The target is the CbiX2 protein of Candidatus Methanoplasma termitum: MVVGHGSRLPYNKETVTFQADQLTKMGYENVRCAFNEFDEPTVESVFNEMISQDVDEIIVLPLFISLGAHLKNDIPKKIRLADWISEDSLVHDGRSITVRYAAPIGSDPRLTDVIAEKIMGRWQA

The starting design is an antibody Fv, numbered sequentially along each chain: VH: QVQLQQSGPELEKPGASVKISCKASGYTFTNYSINWVKQSHGKSLEWIGLIVTSKDVTSYNQKFRGKATLTVDKSSSTAYMDLLSLTSEDSAVYFCARRRSPTRGLYYWGSGTPVTVSS VL: DIELTQSPAIMSASPGEKVTMTCSASSSVFNVHWYQQKSGTSPKRWIYDTSKLDSGVPGRFSGSGSGNSYSLTISSVEAEDDATYYCQQNLGLPFTFGSGTKVEIK

Backbone model:
């Protein structure tokens, strides 16, 4: 599950959908998009669908640059985590499912490379 | 019950082509990719590639580009692998397989399809 | 591609002996998974996430390791453990398997 913040404008959904499609092309299966606010499908609705499937692991990937209140407080409840933790398990219809909750992108040097290319004159059109 | 039912053994001549089937049952076919694995006699397992069944998107091990072609028929819940321009090196058992998780390897396996390429 | 080298290729053991096999990756990986394959059958996932036993796997099996070095141990082998064991990584594409360790029980 790739999670965007959500927006009333289409740009957040377009960005999240692009990353989900790229992951699918890499060979990851059942890559879903979900949004915390303002957009559909919601994090909770996608999570509830995924726990009903024949899976023993769900990975929640925030497409966020930094930690914030949404990642710490809002999203954990929607994915049945009690707190800002990286992993817990739940039982659904007698099946144990591991829920893994990734950190945001944060301080990754590869993001620095993306930003540095903007300095090379790739400003707004 | 999840089952991956593979087509039977194949005996072919060099230069021929063969099409192997993998019929899925016991789950929603379009929710999971089908992976293909080659096992040569007395040798390791080799991942050939996968097909994302909902989008008909393929990912191949570069070793098998031009050798293997992966397709699906959603209406019959069946995945196919075509092997082209067969040689004796293509003699192996070919498995289809499915994951239960993004990180935990292949969980459900077909029974395997032996392919023998005679000289 | 990440190469997985298994050692030994073949080993013999008597019932009750402890056996250990290794899986070495050419680059660091996060986890390996282990498969058991008996002659004439499909591989069966046996240990996942390096150390977690699949359902129905006997407690005499254990897995350990990190980075580029992993192992599977059988604390006291039994006749039913006669099989080939493969390690696998799926950190990146292509997914790769080790060459296998064949365990022969006397």
């Amino acid at each position: 599950m790739v999670v965007g913040h959500g927006s009333r404008l289409p740009y957040n959904k377009e960005t999240v959908t692009f990353q989900a499609d790229q992951l699918t092309k890499m060979g990851y299966e059942n890559v879903r998009c979900a949004f915390n606010e303002f957009d559909e499908p919601t994090v909770e609705s996608v999570f509830n669908e995924m726990i009903s499937q024949d899976v023993d692991e769900i990975i929640v990937l925030p497409l966020f640059i930094s930690l914030g209140a949404h990642l710490k407080n809002d999203i954990p409840k929607k994915i049945r985590l009690a707190d800002w933790i990286s992993e817990d398990s739940l039982v659904h219809d007698g099946r144990s499912i591991t829920v893994r909750y990734a950190a945001p992108i944060g301080s990754d040097p590869r993001l620095t490379d993306v930003i540095a290319e903007k300095i090379m004159g790739r400003w707004q059109a | 019950q999840v089952q991956l039912q593979q087509s039977g053994p194949e005996l072919e001549k060099p230069g021929a082509s063969v099409k192997i089937s993998c019929k899925a049952s016991g789950y929603t076919f379009t929710n999971y990719s089908i992976n293909w694995v080659k096992q040569s006699h007395g040798k390791s397992l080799e991942w050939i590639g996968l097909i994302v069944t909902s989008k008909d998107v393929t990912s191949y091990n570069q070793k098998f580009r031009g050798k293997a072609t992966l397709t699906v028929d959603k209406s019959s819940s069946t995945a196919y692998m075509d092997l082209l321009s067969l040689t004796s090196e293509d003699s192996a058992v070919y498995f289809c397989a499915r994951r239960r998780s993004p990180t935990r390897g292949l969980y459900y396996w077909g029974s395997g399809t032996p392919v023998t390429v005679s000289s | 591609d990440i190469e997985l080298t298994q050692s030994p290729a073949i080993m013999s053991a008597s019932p009750g002996e402890k056996v250990t096999m290794t899986c070495s990756a050419s680059s660091s990986v996060f986890n390996v998974h282990w498969y058991q394959q008996k002659s004439g059958t499909s591989p069966k996932r046996w240990i996942y996430d390096t150390s977690k036993l699949d359902s129905g796997v006997p407690g005499r099996f254990s897995g350990s390791g990190s980075g580029n070095s992993y192992s599977l141990t059988i604390s006291s082998v039994e006749a039913e453990d006669d099989a080939t064991y493969y390690c696998q990584q799926n950190l990146g594409l292509p997914f790769t398997f080790g060459s296998g360790t064949k365990v022969e029980i006397k």

All structures and binding effects described here are computational predictions, with no experimental measurements behind them.

What does heavy-chain p.Tyr32His, in CDR-H1, do to the starting design?

It is predicted to improve binding, and the mutant becomes the best design so far. The tyrosine rests against target Asp54 and hydrogen-bonds to its backbone, whereas the histidine hydrogen-bonds to target Glu29. A smaller polar ring may fit better between these acidic residues.

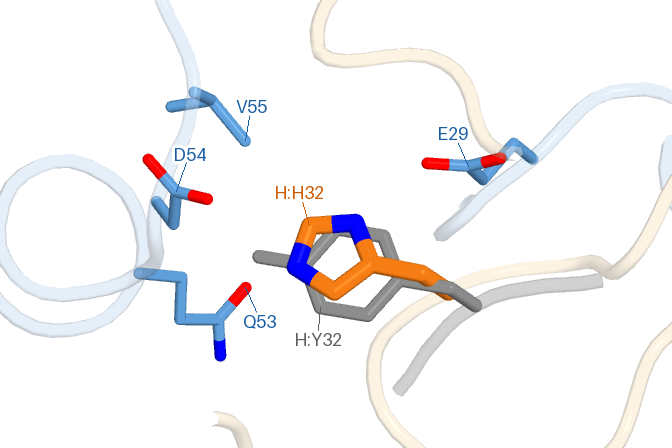
Heavy-chain p.Tyr32His, with the old side chain in gray, the new one in orange, and target Glu29, Gln53, Asp54 and Val55 in blue. Throughout, dashed lines are the polar contacts of just the one model drawn; some don't hold up in repeat predictions, and the text doesn't count them.

How does heavy-chain p.Arg104Thr + light-chain p.Lys52Asn fare?

Predicted binding is greatly reduced, and neither mutation is kept. In CDR-H3, Arg104 forms a salt bridge and a backbone hydrogen bond with target Asp56, lies against target Glu57 and hydrogen-bonds to target Thr98. Threonine only grazes Asp56. In CDR-L2, asparagine removes a positive charge near target Arg100 but makes no lasting contact. The lost arginine is the likelier cause, though this pair cannot establish that.

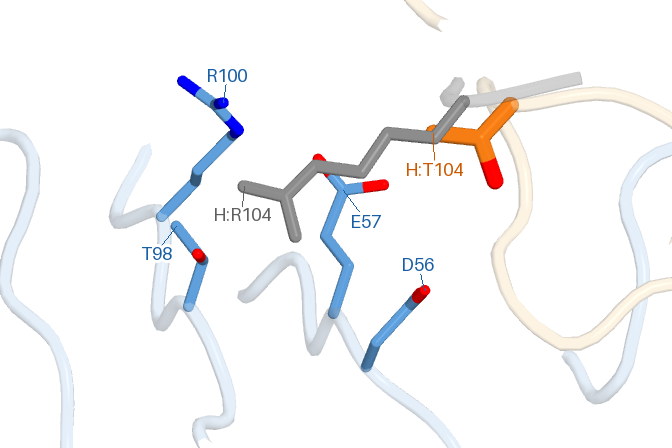
Heavy-chain p.Arg104Thr with target Asp56, Glu57, Thr98 and Arg100.

What follows from heavy-chain p.Ser101Tyr, in CDR-H3?

It is predicted to be very damaging. Both side chains lie against target Glu57, but with tyrosine the antibody shifts. It gains contacts around target Lys25 to Gly27 and loses others, including the hydrogen bond from heavy-chain Arg98 to the backbone of target Asp54. The ring is probably too bulky for the original arrangement.

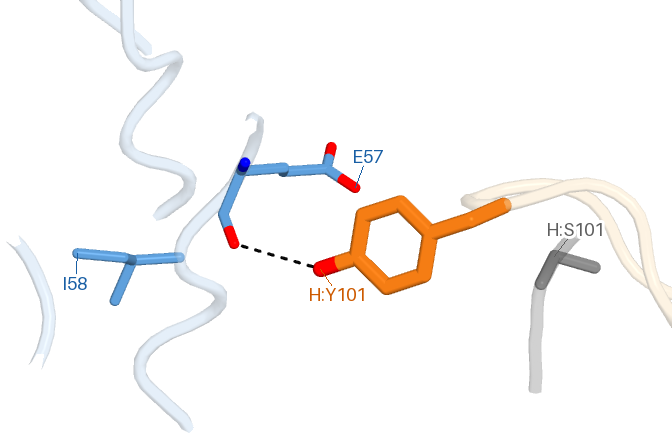
Heavy-chain p.Ser101Tyr near target Glu57 and Ile58, with the old binder laid onto the new pose.

What is the effect of heavy-chain p.Tyr32His's position changing again, in heavy-chain p.His32Asn + p.Leu50His?

Predicted affinity is lower, so His32 and Leu50 stay. Asn32 scarcely reaches target Glu29, giving up the histidine's hydrogen bond. At position 50 in CDR-H2, either residue sits against target Gly27. The lost bond, the added polarity at position 50, or both could be responsible.

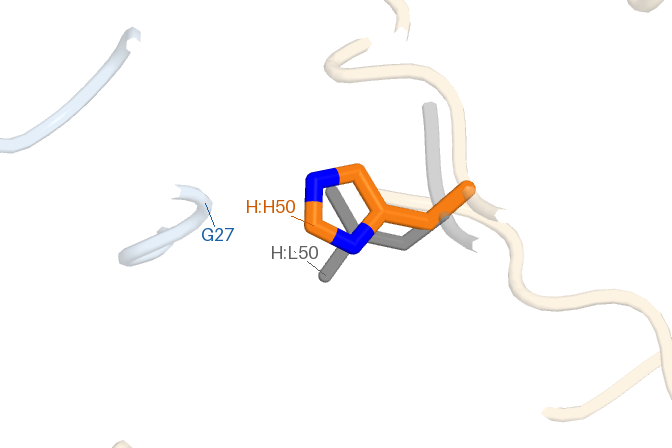
Heavy-chain p.Leu50His beside target Gly27.

How does the design respond to heavy-chain p.Pro102Met, in CDR-H3?

The mutation is predicted to impair binding severely. Proline nestles against target Glu57 and Ile59 on a strand, while methionine only brushes Glu57. The antibody moves, gaining hydrogen bonds through CDR-H1 but losing the salt bridge from heavy-chain Lys55 to target Asp21, among other contacts. Proline's rigid ring may hold the loop in shape.

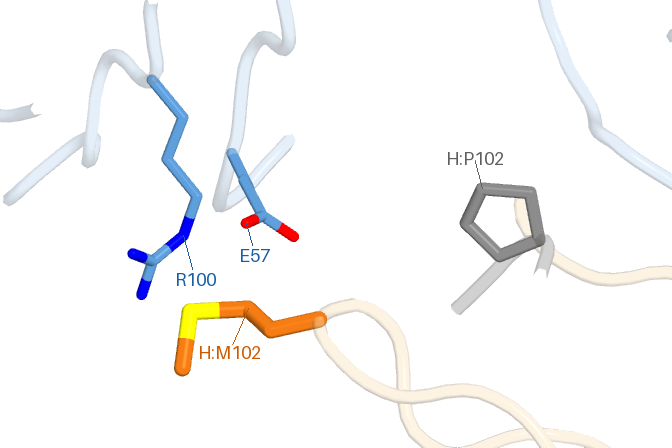
Heavy-chain p.Pro102Met near target Glu57 and Arg100, with the old binder laid onto the new pose.

What comes of heavy-chain p.Thr53Ile + p.Ser59Leu, both in CDR-H2?

The pair is predicted to be advantageous and is carried forward. Position 53 has no stable target contact before or after. Leu59 packs against target Met26 and Gly27, which serine hardly reaches. Heavy-chain Ser33 also gains a hydrogen bond to target Glu29, and heavy-chain Lys55 settles against target Thr24. Nonpolar packing at the helix end is a plausible reason, but neither mutation is tested alone.

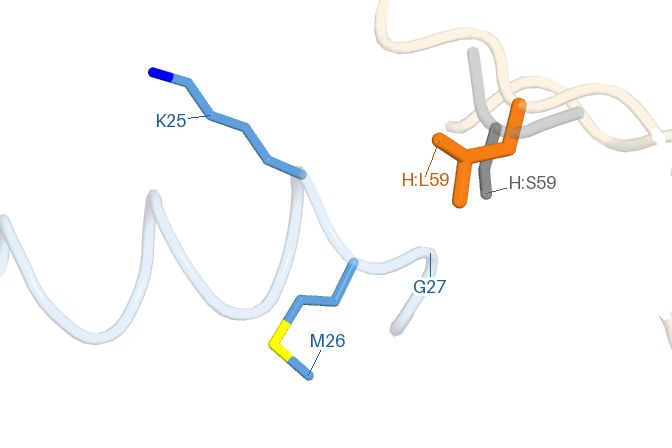
Heavy-chain p.Ser59Leu with target Lys25, Met26 and Gly27.

What happens with heavy-chain p.Lys55Tyr, in the same loop?

Predicted binding is reduced. Tyrosine keeps the contact with target Thr24, but replaces lysine's salt bridge to target Asp21 with a hydrogen bond and packing. A positive charge seems to suit this spot better than a neutral ring.

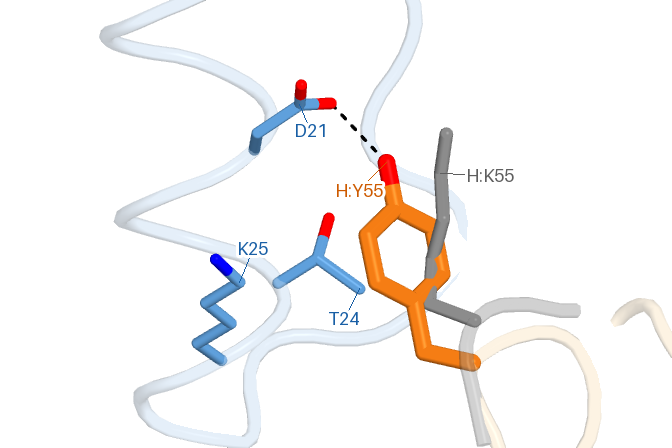
Heavy-chain p.Lys55Tyr with target Asp21, Thr24 and Lys25.

How does heavy-chain p.Arg99Gln + p.Arg100His, in CDR-H3, compare with the best design so far?

Its predicted affinity is much lower. Beforehand, heavy-chain Arg99 lightly touches target Gly27 and Glu29, while heavy-chain Arg100 forms a salt bridge with target Asp54 and pairs backbones with target Asp56. The mutant cannot be placed reliably, so its contacts are unknown. Losing positive charge over an acidic surface probably matters, though each mutation's share is unclear.

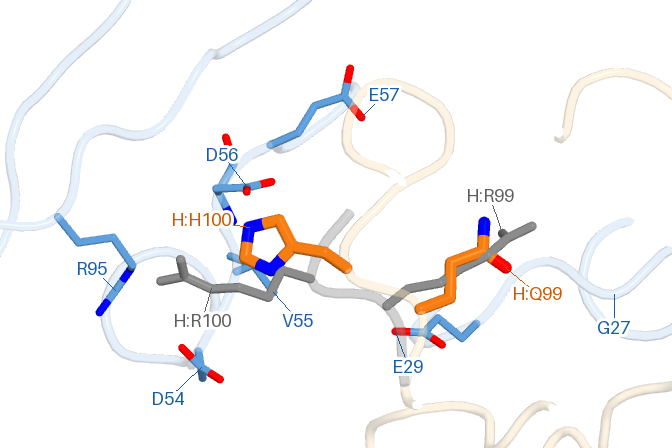
Heavy-chain p.Arg99Gln + p.Arg100His laid onto the earlier design's pose, near target Gly27, Glu29, Asp54, Asp56 and Arg95.

What does heavy-chain p.Thr103Phe do, further along CDR-H3?

It is predicted to be highly damaging. Threonine sits against target Glu57 and hydrogen-bonds to it through both backbone and side chain. The mutant yields no trustworthy model of the complex. Phenylalanine lacks the hydroxyl and is presumably a poor neighbour for a carboxylate.

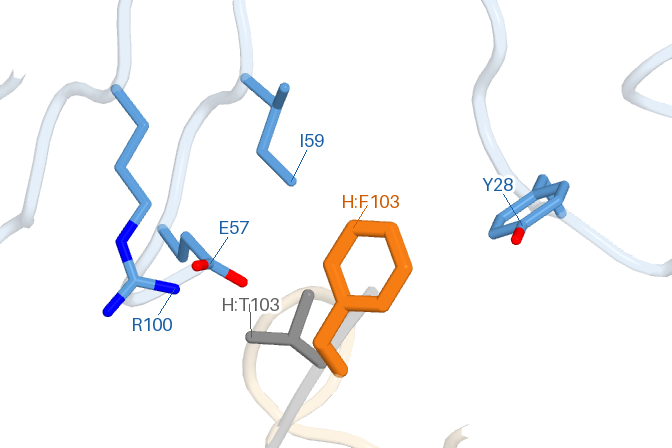
Heavy-chain p.Thr103Phe laid onto the earlier design's pose, near target Tyr28, Glu57, Ile59 and Arg100.

Where does heavy-chain p.Val52Met, in CDR-H2, lead?

Predicted binding is improved, making this mutant the best design so far. Methionine touches the same target residues as valine, Thr24 and Gly27. Elsewhere, heavy-chain His32 now meets target Asp54 and light-chain Leu93 meets target Gly27, while heavy-chain Arg100 stops packing against target Arg95. The longer, flexible side chain may fit more snugly, but its own contacts do not explain the gain.

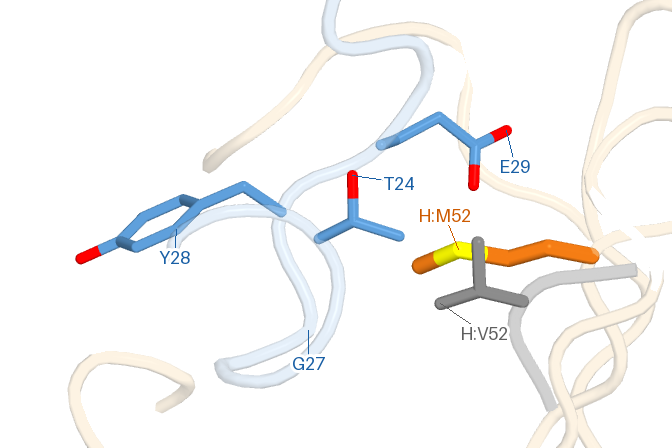
Heavy-chain p.Val52Met with target Thr24, Gly27, Tyr28 and Glu29.

What results from heavy-chain p.Arg104Ser?

This mutation is predicted to impair binding greatly. The arginine now forms salt bridges with target Asp56 and Glu57 in addition to its hydrogen bonds, whereas serine barely reaches Asp56. Replacing this arginine is thus costly even without a light-chain mutation, probably because both reach and charge are needed.

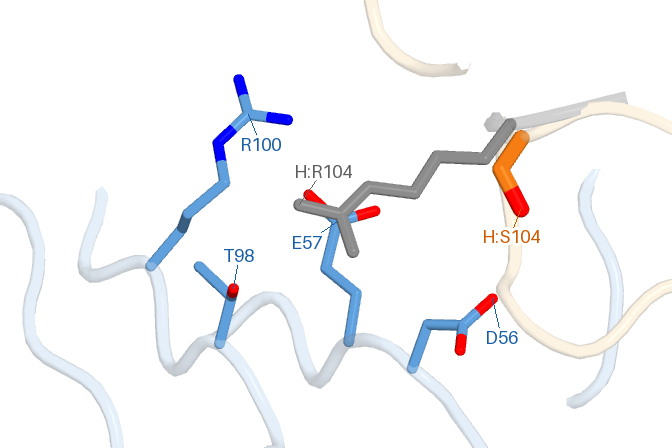
Heavy-chain p.Arg104Ser with target Asp56, Glu57, Thr98 and Arg100.

And what of an aromatic residue there, in heavy-chain p.Arg104Tyr?

Predicted affinity is far lower. The antibody shifts, leaving tyrosine in faint contact with target Lys72, Asn73 and Pro76, away from arginine's acidic partners. Packing against target Gln53 and Asp54 is also lost. Size alone apparently cannot replace the charged group.

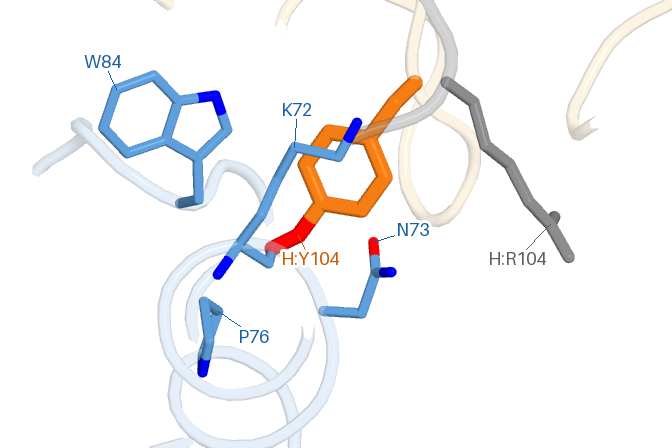
Heavy-chain p.Arg104Tyr near target Lys72, Asn73, Pro76 and Trp84, with the old binder laid onto the new pose.

How does heavy-chain p.Ser33Ile + light-chain p.Leu93Ile turn out?

Predicted binding is sharply reduced. In CDR-H1, Ser33 hydrogen-bonds to target Glu29 through backbone and side chain, and in CDR-L3, Leu93 covers target Met26 and Gly27. No dependable placement emerges for the mutant. The missing hydroxyl is a reasonable suspect, but altered branching at position 93 may contribute.

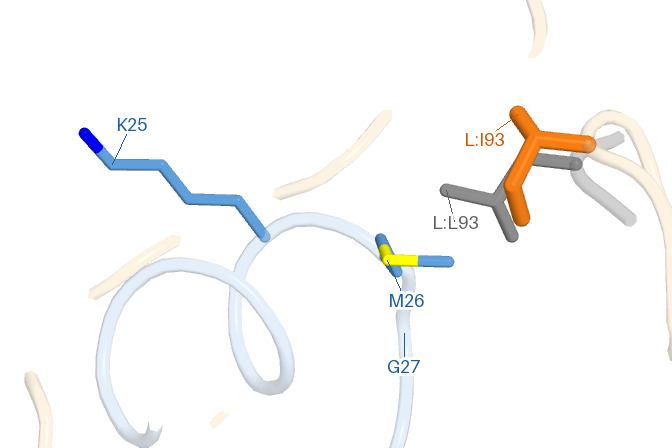
Light-chain p.Leu93Ile laid onto the earlier design's pose, near target Lys25, Met26 and Gly27.

What is the consequence of heavy-chain p.Pro102Lys?

It is predicted to be severely damaging. Proline's packing against target Glu57 and Ile59 disappears, and the antibody docks differently, with lysine's backbone hydrogen-bonded to that of target Gly94. As with methionine, lost rigidity may be the cause, and extra positive charge does not compensate.

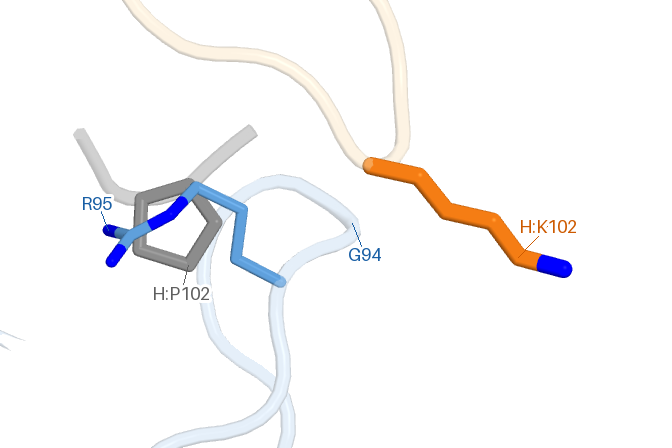
Heavy-chain p.Pro102Lys near target Gly94 and Arg95, with the old binder laid onto the new pose.

How does the neighbouring heavy-chain p.Ser101Asn perform?

It is predicted to impair binding. Asparagine keeps serine's contact with target Glu57 and adds packing and a hydrogen bond to target Asp56, so the contacts do not account for the result. Together with the larger penalty for tyrosine, it suggests that this position prefers a small side chain.

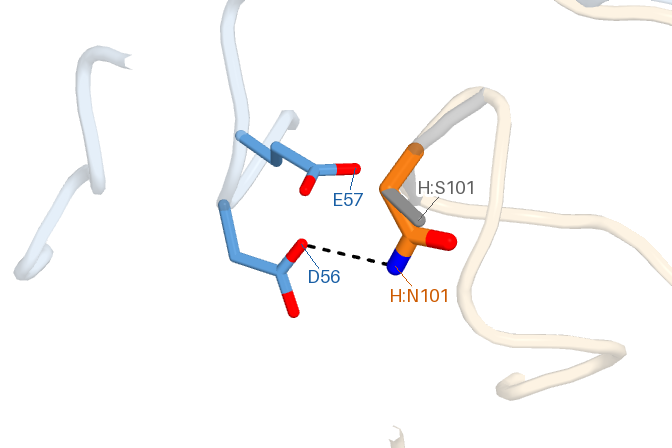
Heavy-chain p.Ser101Asn with target Asp56 and Glu57.

What does light-chain p.Phe95Trp do in CDR-L3?

Predicted binding is essentially unchanged, and phenylalanine stays. Tryptophan rests against target Gly27, which phenylalanine only skims, but light-chain Leu93 loses its contact with that glycine. The two effects may cancel.

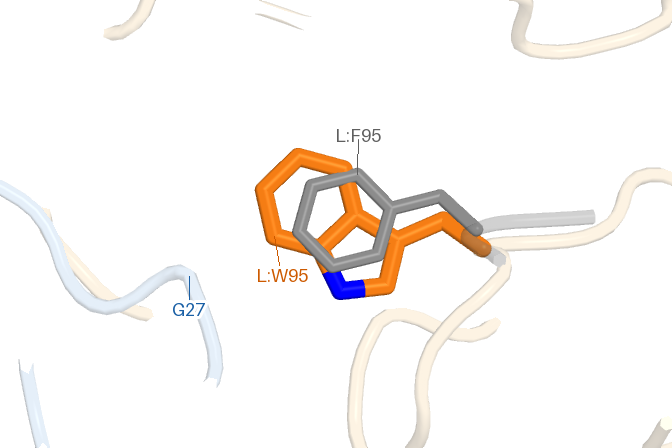
Light-chain p.Phe95Trp beside target Gly27.

What about light-chain p.Asp49Gly, in CDR-L2?

It is predicted to be tolerated, with no clear gain, and is not kept. Aspartate forms a salt bridge with target Arg100 but also lies near the like-charged target Glu57. Glycine does neither, and heavy-chain Thr103 gains packing against Glu57. Relief of repulsion may offset the lost attraction.

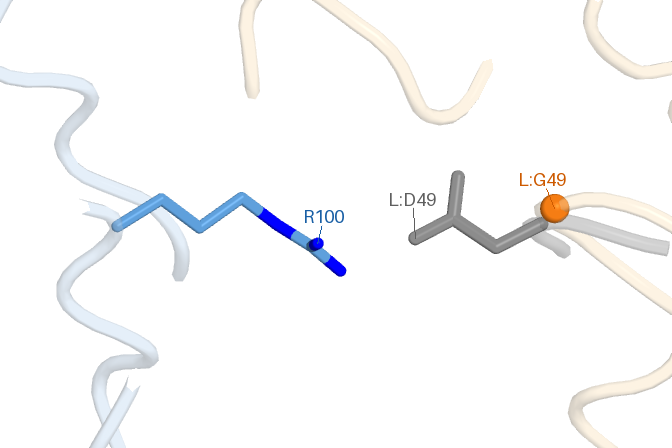
Light-chain p.Asp49Gly beside target Arg100.

The best design overall carries heavy-chain p.Tyr32His + p.Val52Met + p.Thr53Ile + p.Ser59Leu, with a confidently modelled interface and much higher predicted affinity than the start: VH: QVQLQQSGPELEKPGASVKISCKASGYTFTNHSINWVKQSHGKSLEWIGLIMISKDVTLYNQKFRGKATLTVDKSSSTAYMDLLSLTSEDSAVYFCARRRSPTRGLYYWGSGTPVTVSS VL: DIELTQSPAIMSASPGEKVTMTCSASSSVFNVHWYQQKSGTSPKRWIYDTSKLDSGVPGRFSGSGSGNSYSLTISSVEAEDDATYYCQQNLGLPFTFGSGTKVEIK

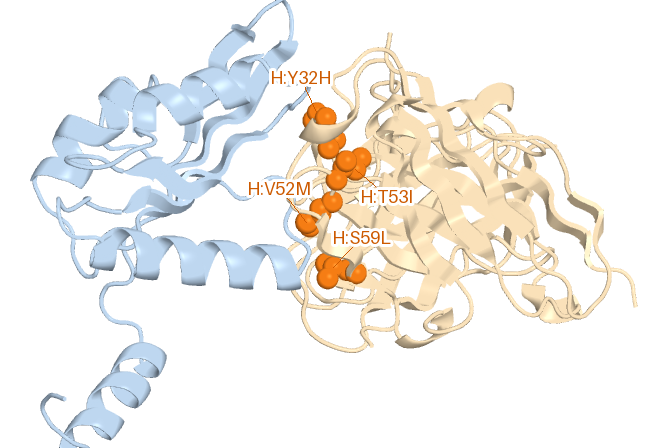
The final complex, with the target in pale blue, the binder in pale orange and the side chains that differ from the start as orange spheres.

The predictions favor a binder that meets target Glu29, Asp54, Asp56 and Glu57 with positive charges and hydrogen-bond donors. Heavy-chain Arg98, Arg99, Arg100 and Arg104 supply the charge, with the clearest evidence for Arg104. Between them, the loop does best with a small Ser101, a rigid Pro102 and a hydroxyl-bearing Thr103. In CDR-H1, histidine is preferred at position 32, where it ends up against target Asp54, and Ser33 hydrogen-bonds to target Glu29.

Around target Thr24 to Gly27, the predictions favor nonpolar packing from heavy-chain Met52 and probably from light-chain Leu93 and heavy-chain Leu59, which finishes against target Lys25. Nearby, heavy-chain position 55 does better with lysine than tyrosine, while light-chain positions 49 and 95 show some latitude. The predictions argue against removing the CDR-H3 arginines, replacing that loop's proline or enlarging the residues on either side of it, even when the new side chain appears to add contacts.